# Nanobody mutations against a MazG domain protein

The target is NTP pyrophosphohydrolase MazG putative catalytic core domain-containing protein.

Target sequence: MRHYELSIRPFRQVACDKEQALKPLEEAAEIYGAWQELIIHDGMTPDADARRAMLRDYVIDECVETIQAAVNMLAALTIEQGEIDMAIDRMDARNDMRGRF

Starting nanobody, numbered sequentially rather than by an antibody scheme: QVQLQESGGGLVQPGGSLRLSCAASGFTSNIRFMYWVRQAPGEGREWVSVILIKSGKPYYADSVKGRFTIARDNVKNTLYLLMDSLKSDDTAVYYCAAKEFSFDTLPHLEHWGQGTQVTVSS

Here is the predicted structure of the unmutated complex.
Amino acid sequence: MRHYELSIRPFRQVACDKEQALKPLEEAAEIYGAWQELIIHDGMTPDADARRAMLRDYVIDECVETIQAAVNMLAALTIEQGEIDMAIDRMDARNDMRGRF
Amino acid sequence: QVQLQESGGGLVQPGGSLRLSCAASGFTSNIRFMYWVRQAPGEGREWVSVILIKSGKPYYADSVKGRFTIARDNVKNTLYLLMDSLKSDDTAVYYCAAKEFSFDTLPHLEHWGQGTQVTVSS
Repeated sequence: MRHYELSIRPFRQVACDKEQALKPLEEAAEIYGAWQELIIHDGMTPDADARRAMLRDYVIDECVETIQAAVNMLAALTIEQGEIDMAIDRMDARNDMRGRF
Repeated sequence: QVQLQESGGGLVQPGGSLRLSCAASGFTSNIRFMYWVRQAPGEGREWVSVILIKSGKPYYADSVKGRFTIARDNVKNTLYLLMDSLKSDDTAVYYCAAKEFSFDTLPHLEHWGQGTQVTVSS
């Protein structure tokens, strides 16, 4: 099974405030909106593989933006890389026990 | 409210070129992608090309790939379609469209221009 490797830089300016905390919620809603476009058949170009490729990229872009928002929130908490690594290890162990990998 | 106005259509010979423009007013940060659609007489609408606003990535229908170029001027909020190597099959009314999304607007809102005629004939 493949790991996805991500290298995401937080924004230079982040703040631990309501606006920063809401950003991941807003970006996640945009993933759902993008996915809705991907699955809708609008009837204009039934054969256009390029349209499907565009909508797939649209979903991907919104996923990456959501990851960016979460990384910015972590940075606003003045987190160290080691703390992130430990949190991932706990999550992975939990998911392994549940048979999700 | 987003309003779209196309221009630049006209009569051109096969093998010729045209540049279509789509001026956008009321443009918001919620516009996710913009695209060109065309409709020939007696036919359904066919998408032509689309650009994702954030990335600037363009996409093209197979029928126009290699001949048409979509581009956007962020300063003027204007979408362009550069059409080269025009064929009689490209004769149609060309429409500019935009898709808008925010959490409050599920599903996407759609905006259309009035269209501009492109006629390719000898």

All structures and effects on binding described here are computed predictions, not laboratory measurements.

## Y59L and F103M

What happens when the binder trades aromatic rings in CDR2 and CDR3 for leucine and methionine?

Result: The mutant is predicted to bind far worse, so the starting design remains the running best. Binder Y59 originally lies against target M54 and D57 and hydrogen-bonds to D57, while binder F103 touches target A29. Leucine's side chain cannot make that bond, but the mutant's position is too uncertain to show what is lost.

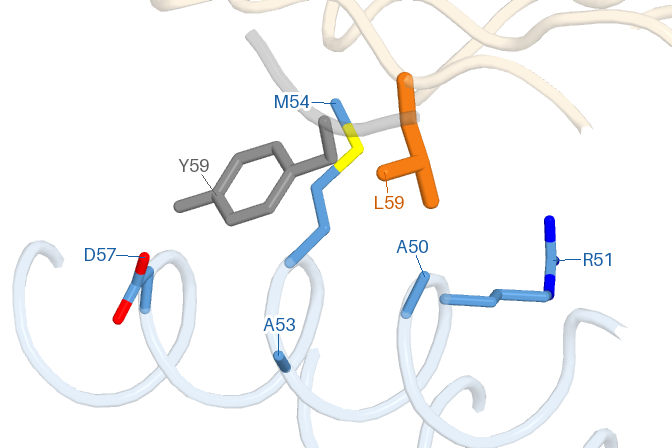
Y59L near target A50, M54 and D57, with the old side chain gray, the new one orange and target residues blue. Each close-up shows one of several predicted models, with close polar atoms joined by dashes; the text goes by what most predictions agree on, which may be fewer bonds.

## V50T and Y59M

How does CDR2 respond to threonine at 50 and methionine at 59?

Result: The modelled interaction gets much weaker, and both mutations are dropped. In the running best, binder V50 and Y59 both meet target M54. No reliable placement emerges for the mutant, though adding polarity beside that hydrophobic side chain while removing the tyrosine is plausibly costly.

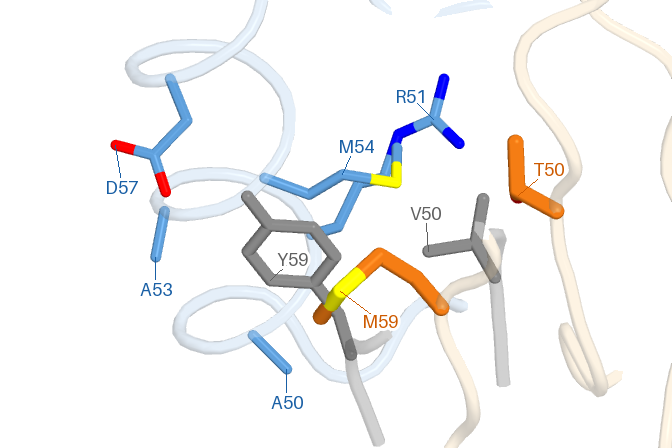
V50T and Y59M with target A50, M54 and D57.

## R32W and H108Y

What do tryptophan at CDR1 position 32 and tyrosine at CDR3 position 108 do?

Result: This pair is expected to hurt greatly and is set aside. Binder R32 forms a salt bridge with target E30, and binder H108 hydrogen-bonds to target E37 and Y58. The new contacts are uncertain, but neutral tryptophan cannot supply the charge that suits a glutamate.

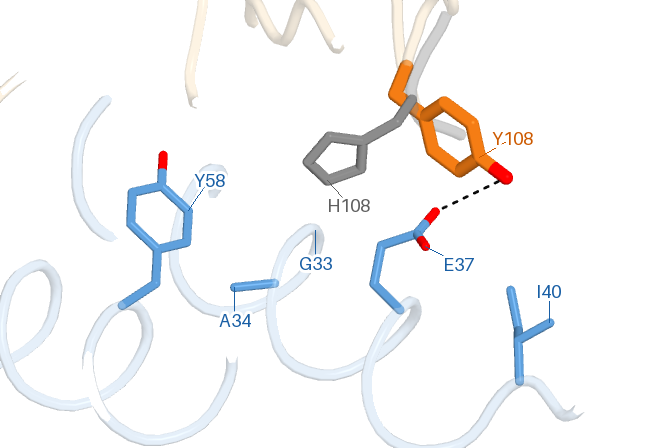
H108Y among target G33, E37 and Y58.

## L52V and Y59F

What follows from trimming a carbon from binder L52 and the hydroxyl from binder Y59?

Result: Predicted binding is worse, and the running best stands. The leucine normally rests on target M54 and Y58. Valine may reach them less well, and phenylalanine cannot hydrogen-bond to target D57, but without a dependable mutant complex these remain inferences.

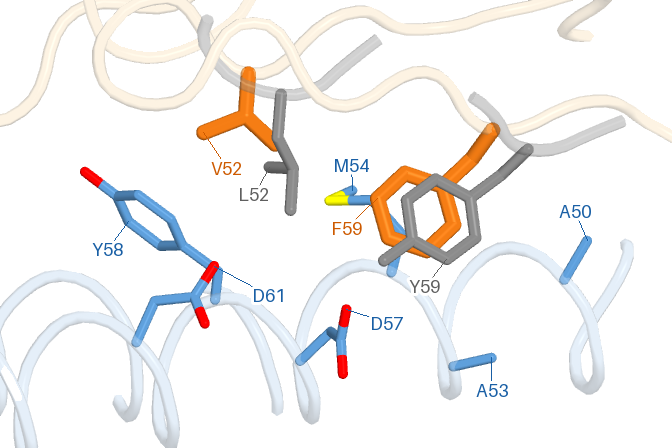
L52V and Y59F beside target M54, D57 and Y58.

## R32K and Y59V

How does the binder fare with a different positive residue at 32 and a small branched one at 59?

Result: The modelled interaction weakens, so neither mutation is kept. Lysine could in principle pair with target E30 as arginine does, whereas valine lacks the ring and hydroxyl that meet target M54 and D57. Where this mutant sits is unresolved.

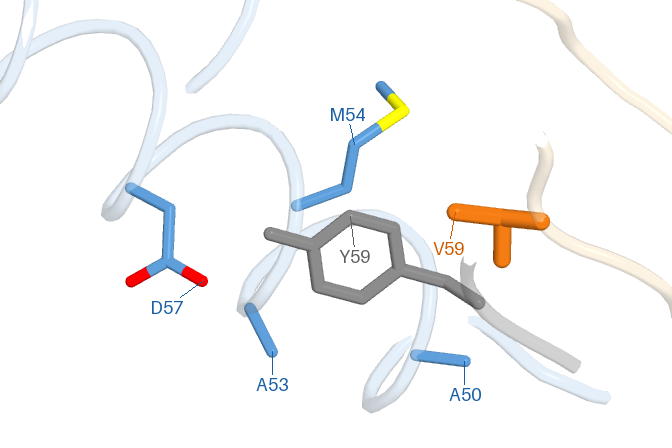
Y59V with target A53, M54 and D57.

## S102N and L109H

What about mutating CDR3 residues that make no steady contact with the target?

Result: Predicted binding is about unchanged, and the starting design stays. Binder N102 only grazes target Q36, and binder H109 finds no lasting partner. Elsewhere, binder F101 shifts from target A29 and E30 to A34 and Y58, binder L106 gains target Q36, and binder F33 loses target Y58. These gains and losses may cancel.

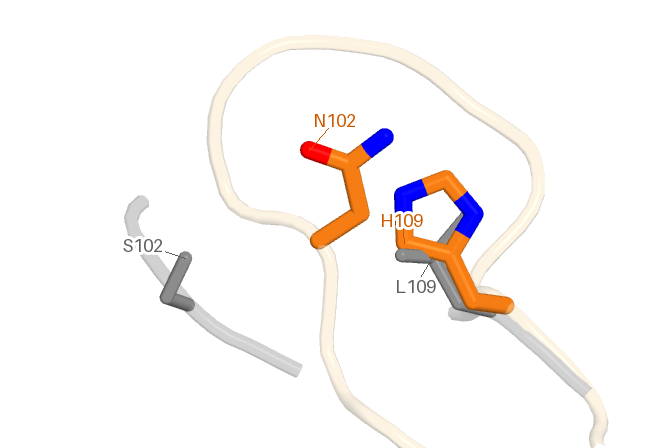
S102N and L109H, with the old binder laid onto the new pose and no target residue close enough to draw.

## L52F and F101Y

What comes of a ring at binder position 52 and an added hydroxyl at 101?

Result: The mutations are expected to hurt badly and are discarded. Binder L52 fits against target M54 and Y58, while binder F101 covers target A29, E30 and G33. Alanine and glycine let a ring approach a helix closely, so extra bulk may be awkward, although the mutant cannot be placed well enough to tell.

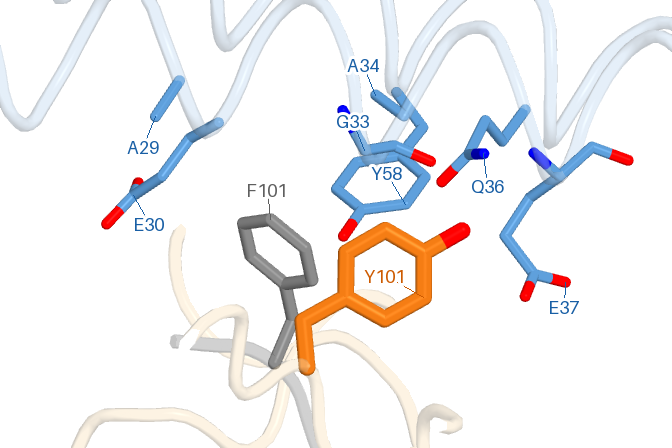
F101Y laid onto the earlier design's pose, near target A29, E30 and G33.

## F33M and H108Y

How does H108Y behave when its CDR1 companion is F33M?

Result: The modelled interaction is about as strong as before, and the running best does not change. Binder M33 preserves phenylalanine's contacts with target M54 and Y58. Binder Y108 keeps histidine's hydrogen bond to target Y58, gives up target E37 and bonds to the backbone of target E30. Binder R32 loses target Y58, and binder F101 loses target G33. Tolerance of H108Y here suggests that R32W is the main liability in the earlier pairing.

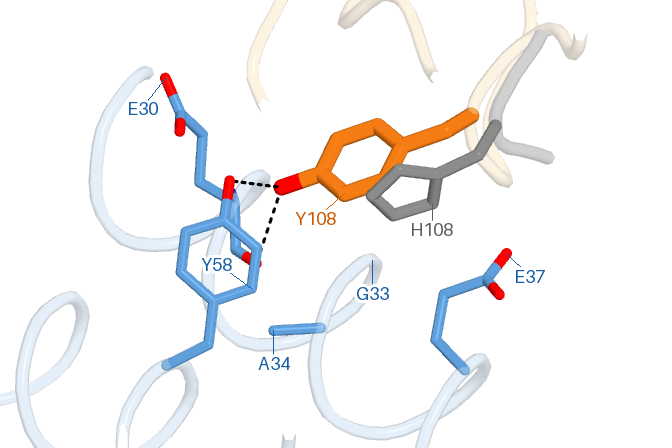
H108Y with target E30, G33, E37 and Y58.

## F33L and Y59F

What if binder positions 33 and 59 become leucine and phenylalanine?

Result: This mutant is predicted to bind worse and is not retained. Its contacts cannot be read with confidence. Leucine could offer target M54 and Y58 a hydrophobic surface, as binder F33 does, but the hydrogen bond from binder position 59 to target D57 is again impossible.

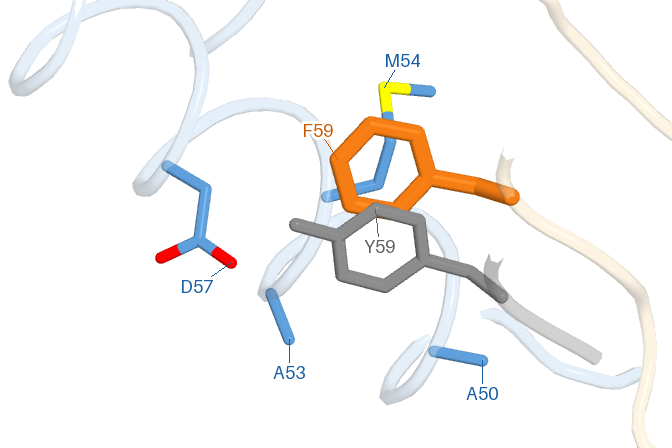
Y59F near target A50, M54 and D57.

## Y35F and Y59W

How do other aromatics perform in place of binder Y35, in CDR1, and Y59?

Result: Predicted binding falls sharply, leaving the running best in place. Y35 only brushes target M44, so suspicion falls more on position 59, where bulky tryptophan may not reproduce tyrosine's fit against target M54 and D57. There is no trustworthy mutant arrangement to confirm this.

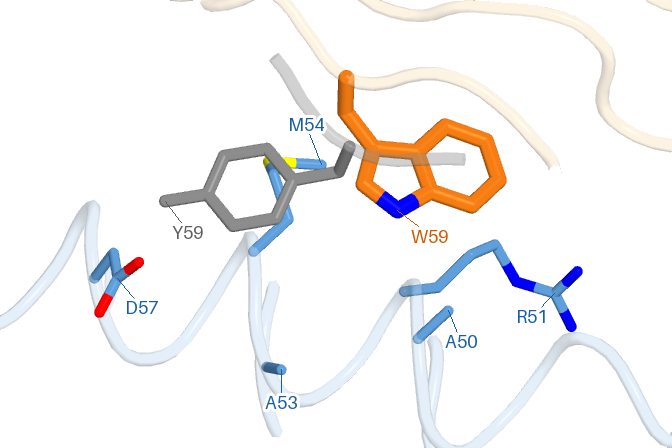
Y59W beside target R51, M54 and D57.

## R32L and Y59W

What happens when that same tryptophan accompanies leucine at binder position 32?

Result: The pair is expected to hurt and is left behind. It removes both the charge facing target E30 and the hydroxyl facing target D57. With the new pose uncertain, contacts do not explain why the loss is milder than with Y35F.

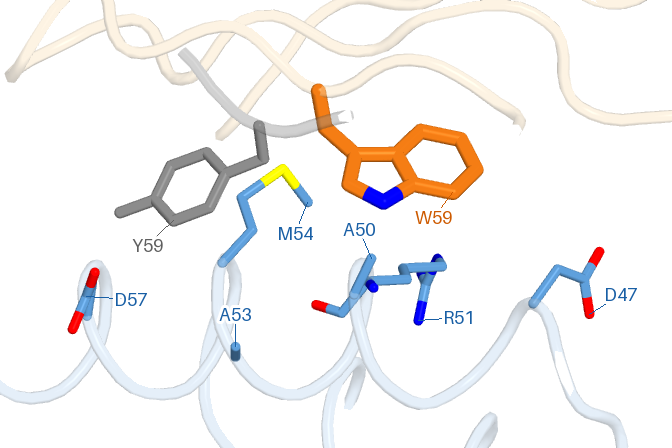
Y59W with target D47, M54 and D57.

## L52F and S55G

What does CDR2 make of a larger residue at 52 and glycine at 55?

Result: The modelled interaction gets weaker, and neither mutation carries forward. Binder S55 barely reaches target D61, whereas binder L52 nestles against target M54 and Y58. Crowding by the ring or a looser loop could be responsible, but the mutant has no well-defined placement.

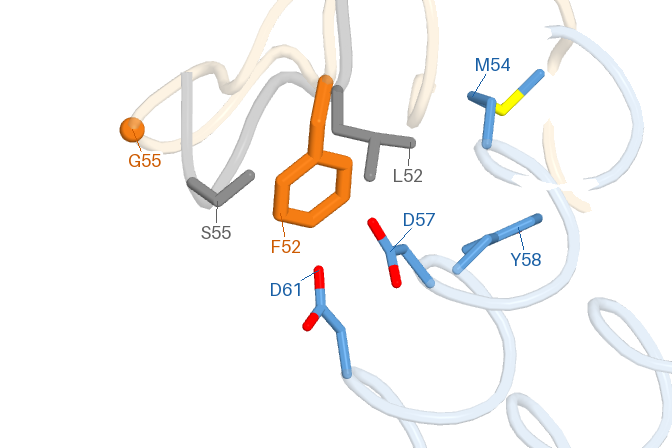
L52F and S55G laid onto the earlier design's pose, near target M54, Y58 and D61.

## F101H and F103V

What if these CDR3 phenylalanines give way to a polar ring and a short side chain?

Result: The mutant is predicted to bind worse, so both phenylalanines stay. Together they cover the target helix around A29, E30 and G33. Smaller replacements probably bury less of it, though their contacts are unresolved.

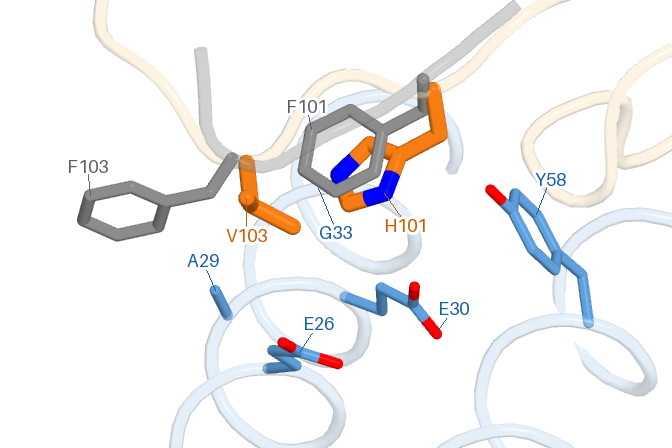
F101H and F103V with target E26, A29, E30 and G33.

## R32K and F33M

How does CDR1 respond when its side chains change but remain positive at 32 and hydrophobic at 33?

Result: These mutations are expected to hurt and are not adopted. The original residues engage target E30, M54 and Y58, while the mutant finds no convincing pose. Since F33M is tolerated alongside H108Y, arginine's reach and shape may matter beyond its charge.

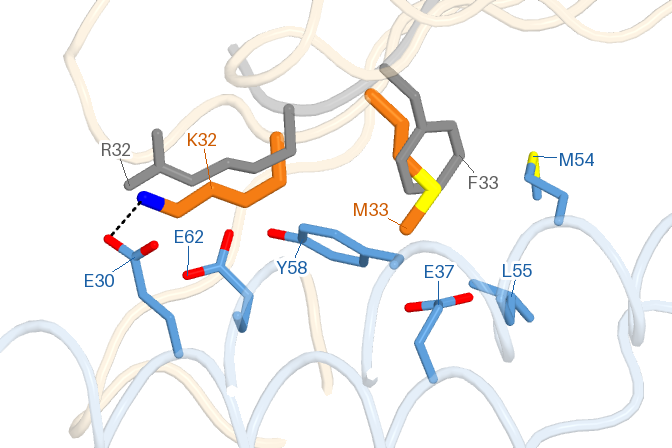
R32K and F33M near target E30, M54 and Y58.

## K54R and Y59M

What follows from arginine at binder position 54 together with methionine at 59?

Result: The modelled interaction becomes far weaker, and the starting design holds. Binder K54 skims an acidic patch of target E27, E30, E62 and E65. Arginine retains the charge, making tyrosine's removal the likelier cause, though no firm mutant structure supports that inference.

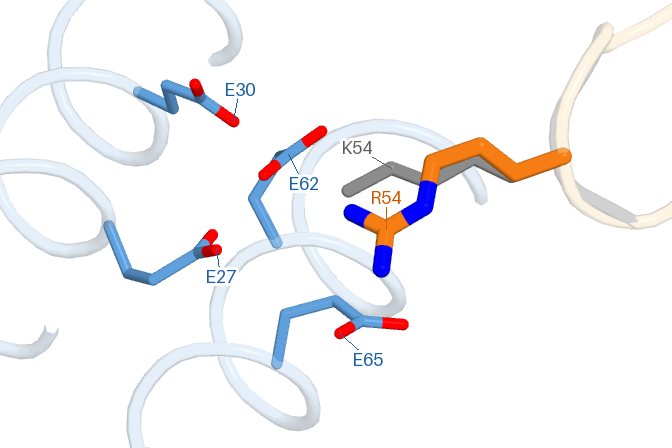
K54R laid onto the earlier design's pose, among target E27, E30, E62 and E65.

## L52I and P107R

What happens with isoleucine at binder position 52 and arginine in place of a CDR3 proline?

Result: The mutant is predicted to bind better and becomes the running best, carrying both mutations forward. Binder I52 keeps leucine's contacts with target M54 and Y58, and binder R107, like proline, only grazes target Q36. Elsewhere, binder F103 gains target E30 and binder L106 gains target Y32, while binder H108 loses its hydrogen bond to target E37. Removing proline's backbone constraint may let CDR3 settle against the helix, but neither mutation is tested alone.

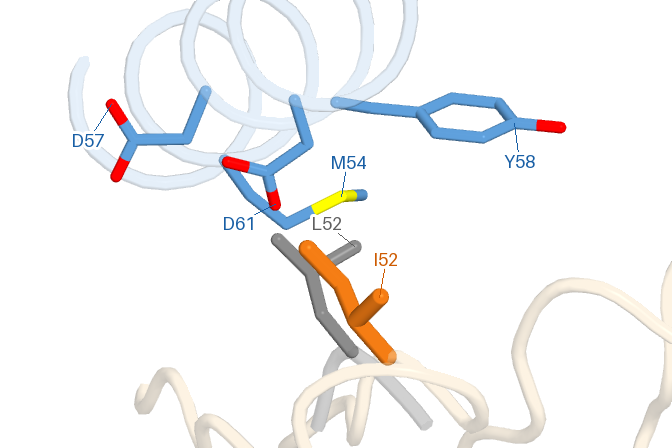
L52I beside target M54, D57 and Y58.

## I52L and L109N

What comes of restoring binder L52 while putting asparagine at CDR3 position 109?

Result: The modelled interaction gets stronger, making this the running best, with L52, R107 and N109. The restored leucine touches target D57 as well as M54 and Y58, while binder W112 loses contact with target M44. Binder position 109 has no steady target partner before or after, so direct contacts cannot explain any contribution it makes.

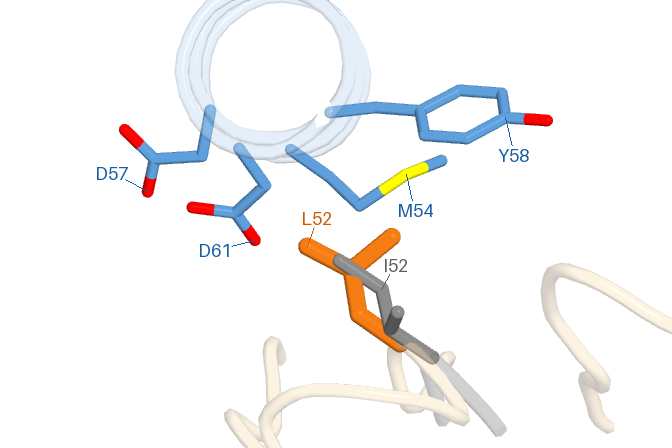
I52L with target M54, D57 and Y58.

## R32L and F33G

How does this running best respond to leucine and glycine in CDR1?

Result: Predicted binding is much worse, and both mutations are rejected. Binder R32 pairs with target E30 and leans on target Y58, while binder F33 covers target M54, L55 and Y58. The mutant cannot be positioned reliably, plausibly because both the charge and the ring are gone.

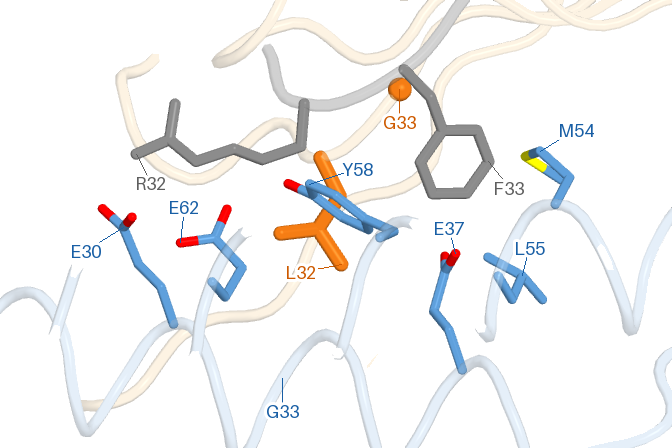
R32L and F33G near target E30, M54, L55 and Y58.

## R32M and H108L

What do hydrophobic side chains do at binder positions 32 and 108?

Result: They are expected to hurt severely, so the running best is unchanged. Binder M32 touches target G33, A34 and Y58 but lacks the salt bridge to E30. Binder L108 meets target Q36 and E37 without histidine's hydrogen bond to target Y58. Binder F33 also loses target L55 and Y58, and binder E110 approaches the like-charged target D42. New CDR3 contacts with target Y32 and Q36 apparently fail to compensate.

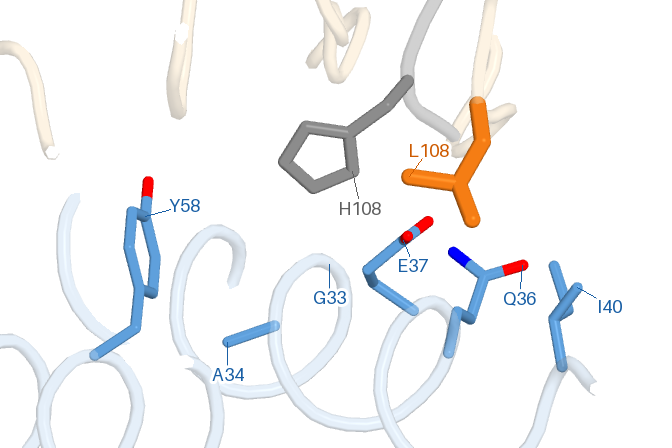
H108L among target G33, Q36, E37 and Y58.

## What the predictions favor

The overall best design differs from the start only by P107R and L109N. It is predicted to bind far better, with moderate confidence in the modelled interface.

Final sequence: QVQLQESGGGLVQPGGSLRLSCAASGFTSNIRFMYWVRQAPGEGREWVSVILIKSGKPYYADSVKGRFTIARDNVKNTLYLLMDSLKSDDTAVYYCAAKEFSFDTLRHNEHWGQGTQVTVSS

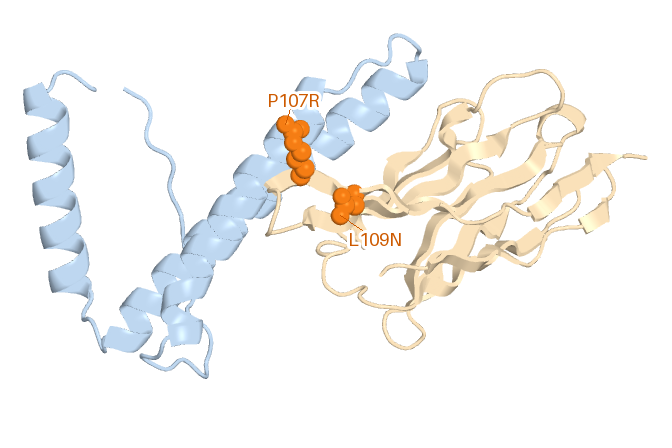
The whole final complex, with the target pale blue, the binder pale orange and the P107R and L109N side chains as orange spheres.

The predictions favor hydrophobic cover for target M54 and Y58, supplied by binder F33, V50 and L52, with framework W47 against target A50 and R51. At binder position 59 they favor tyrosine, probably because it combines a ring with a hydroxyl for target D57. Every mutant replacing it is predicted to bind worse, although each carries another mutation.

Along target E26 to E37, the favored binder presents F101, F103 and L106 as a hydrophobic surface, with H108 nearby hydrogen-bonding to target Y58. Positive side chains answer the target's acids: binder R32 pairs with target E30, binder K54 with target E30 and E62, binder K57 with target D57, and binder K99 with target E37.

On the binder, the predictions argue against replacing R32 or Y59, putting phenylalanine or valine at 52, or shrinking the CDR3 phenylalanines, while M33 with Y108 is tolerated. They favor preserving the central contacts and combining R107 with N109, which hardly touch the target and may act through the shape of the loop.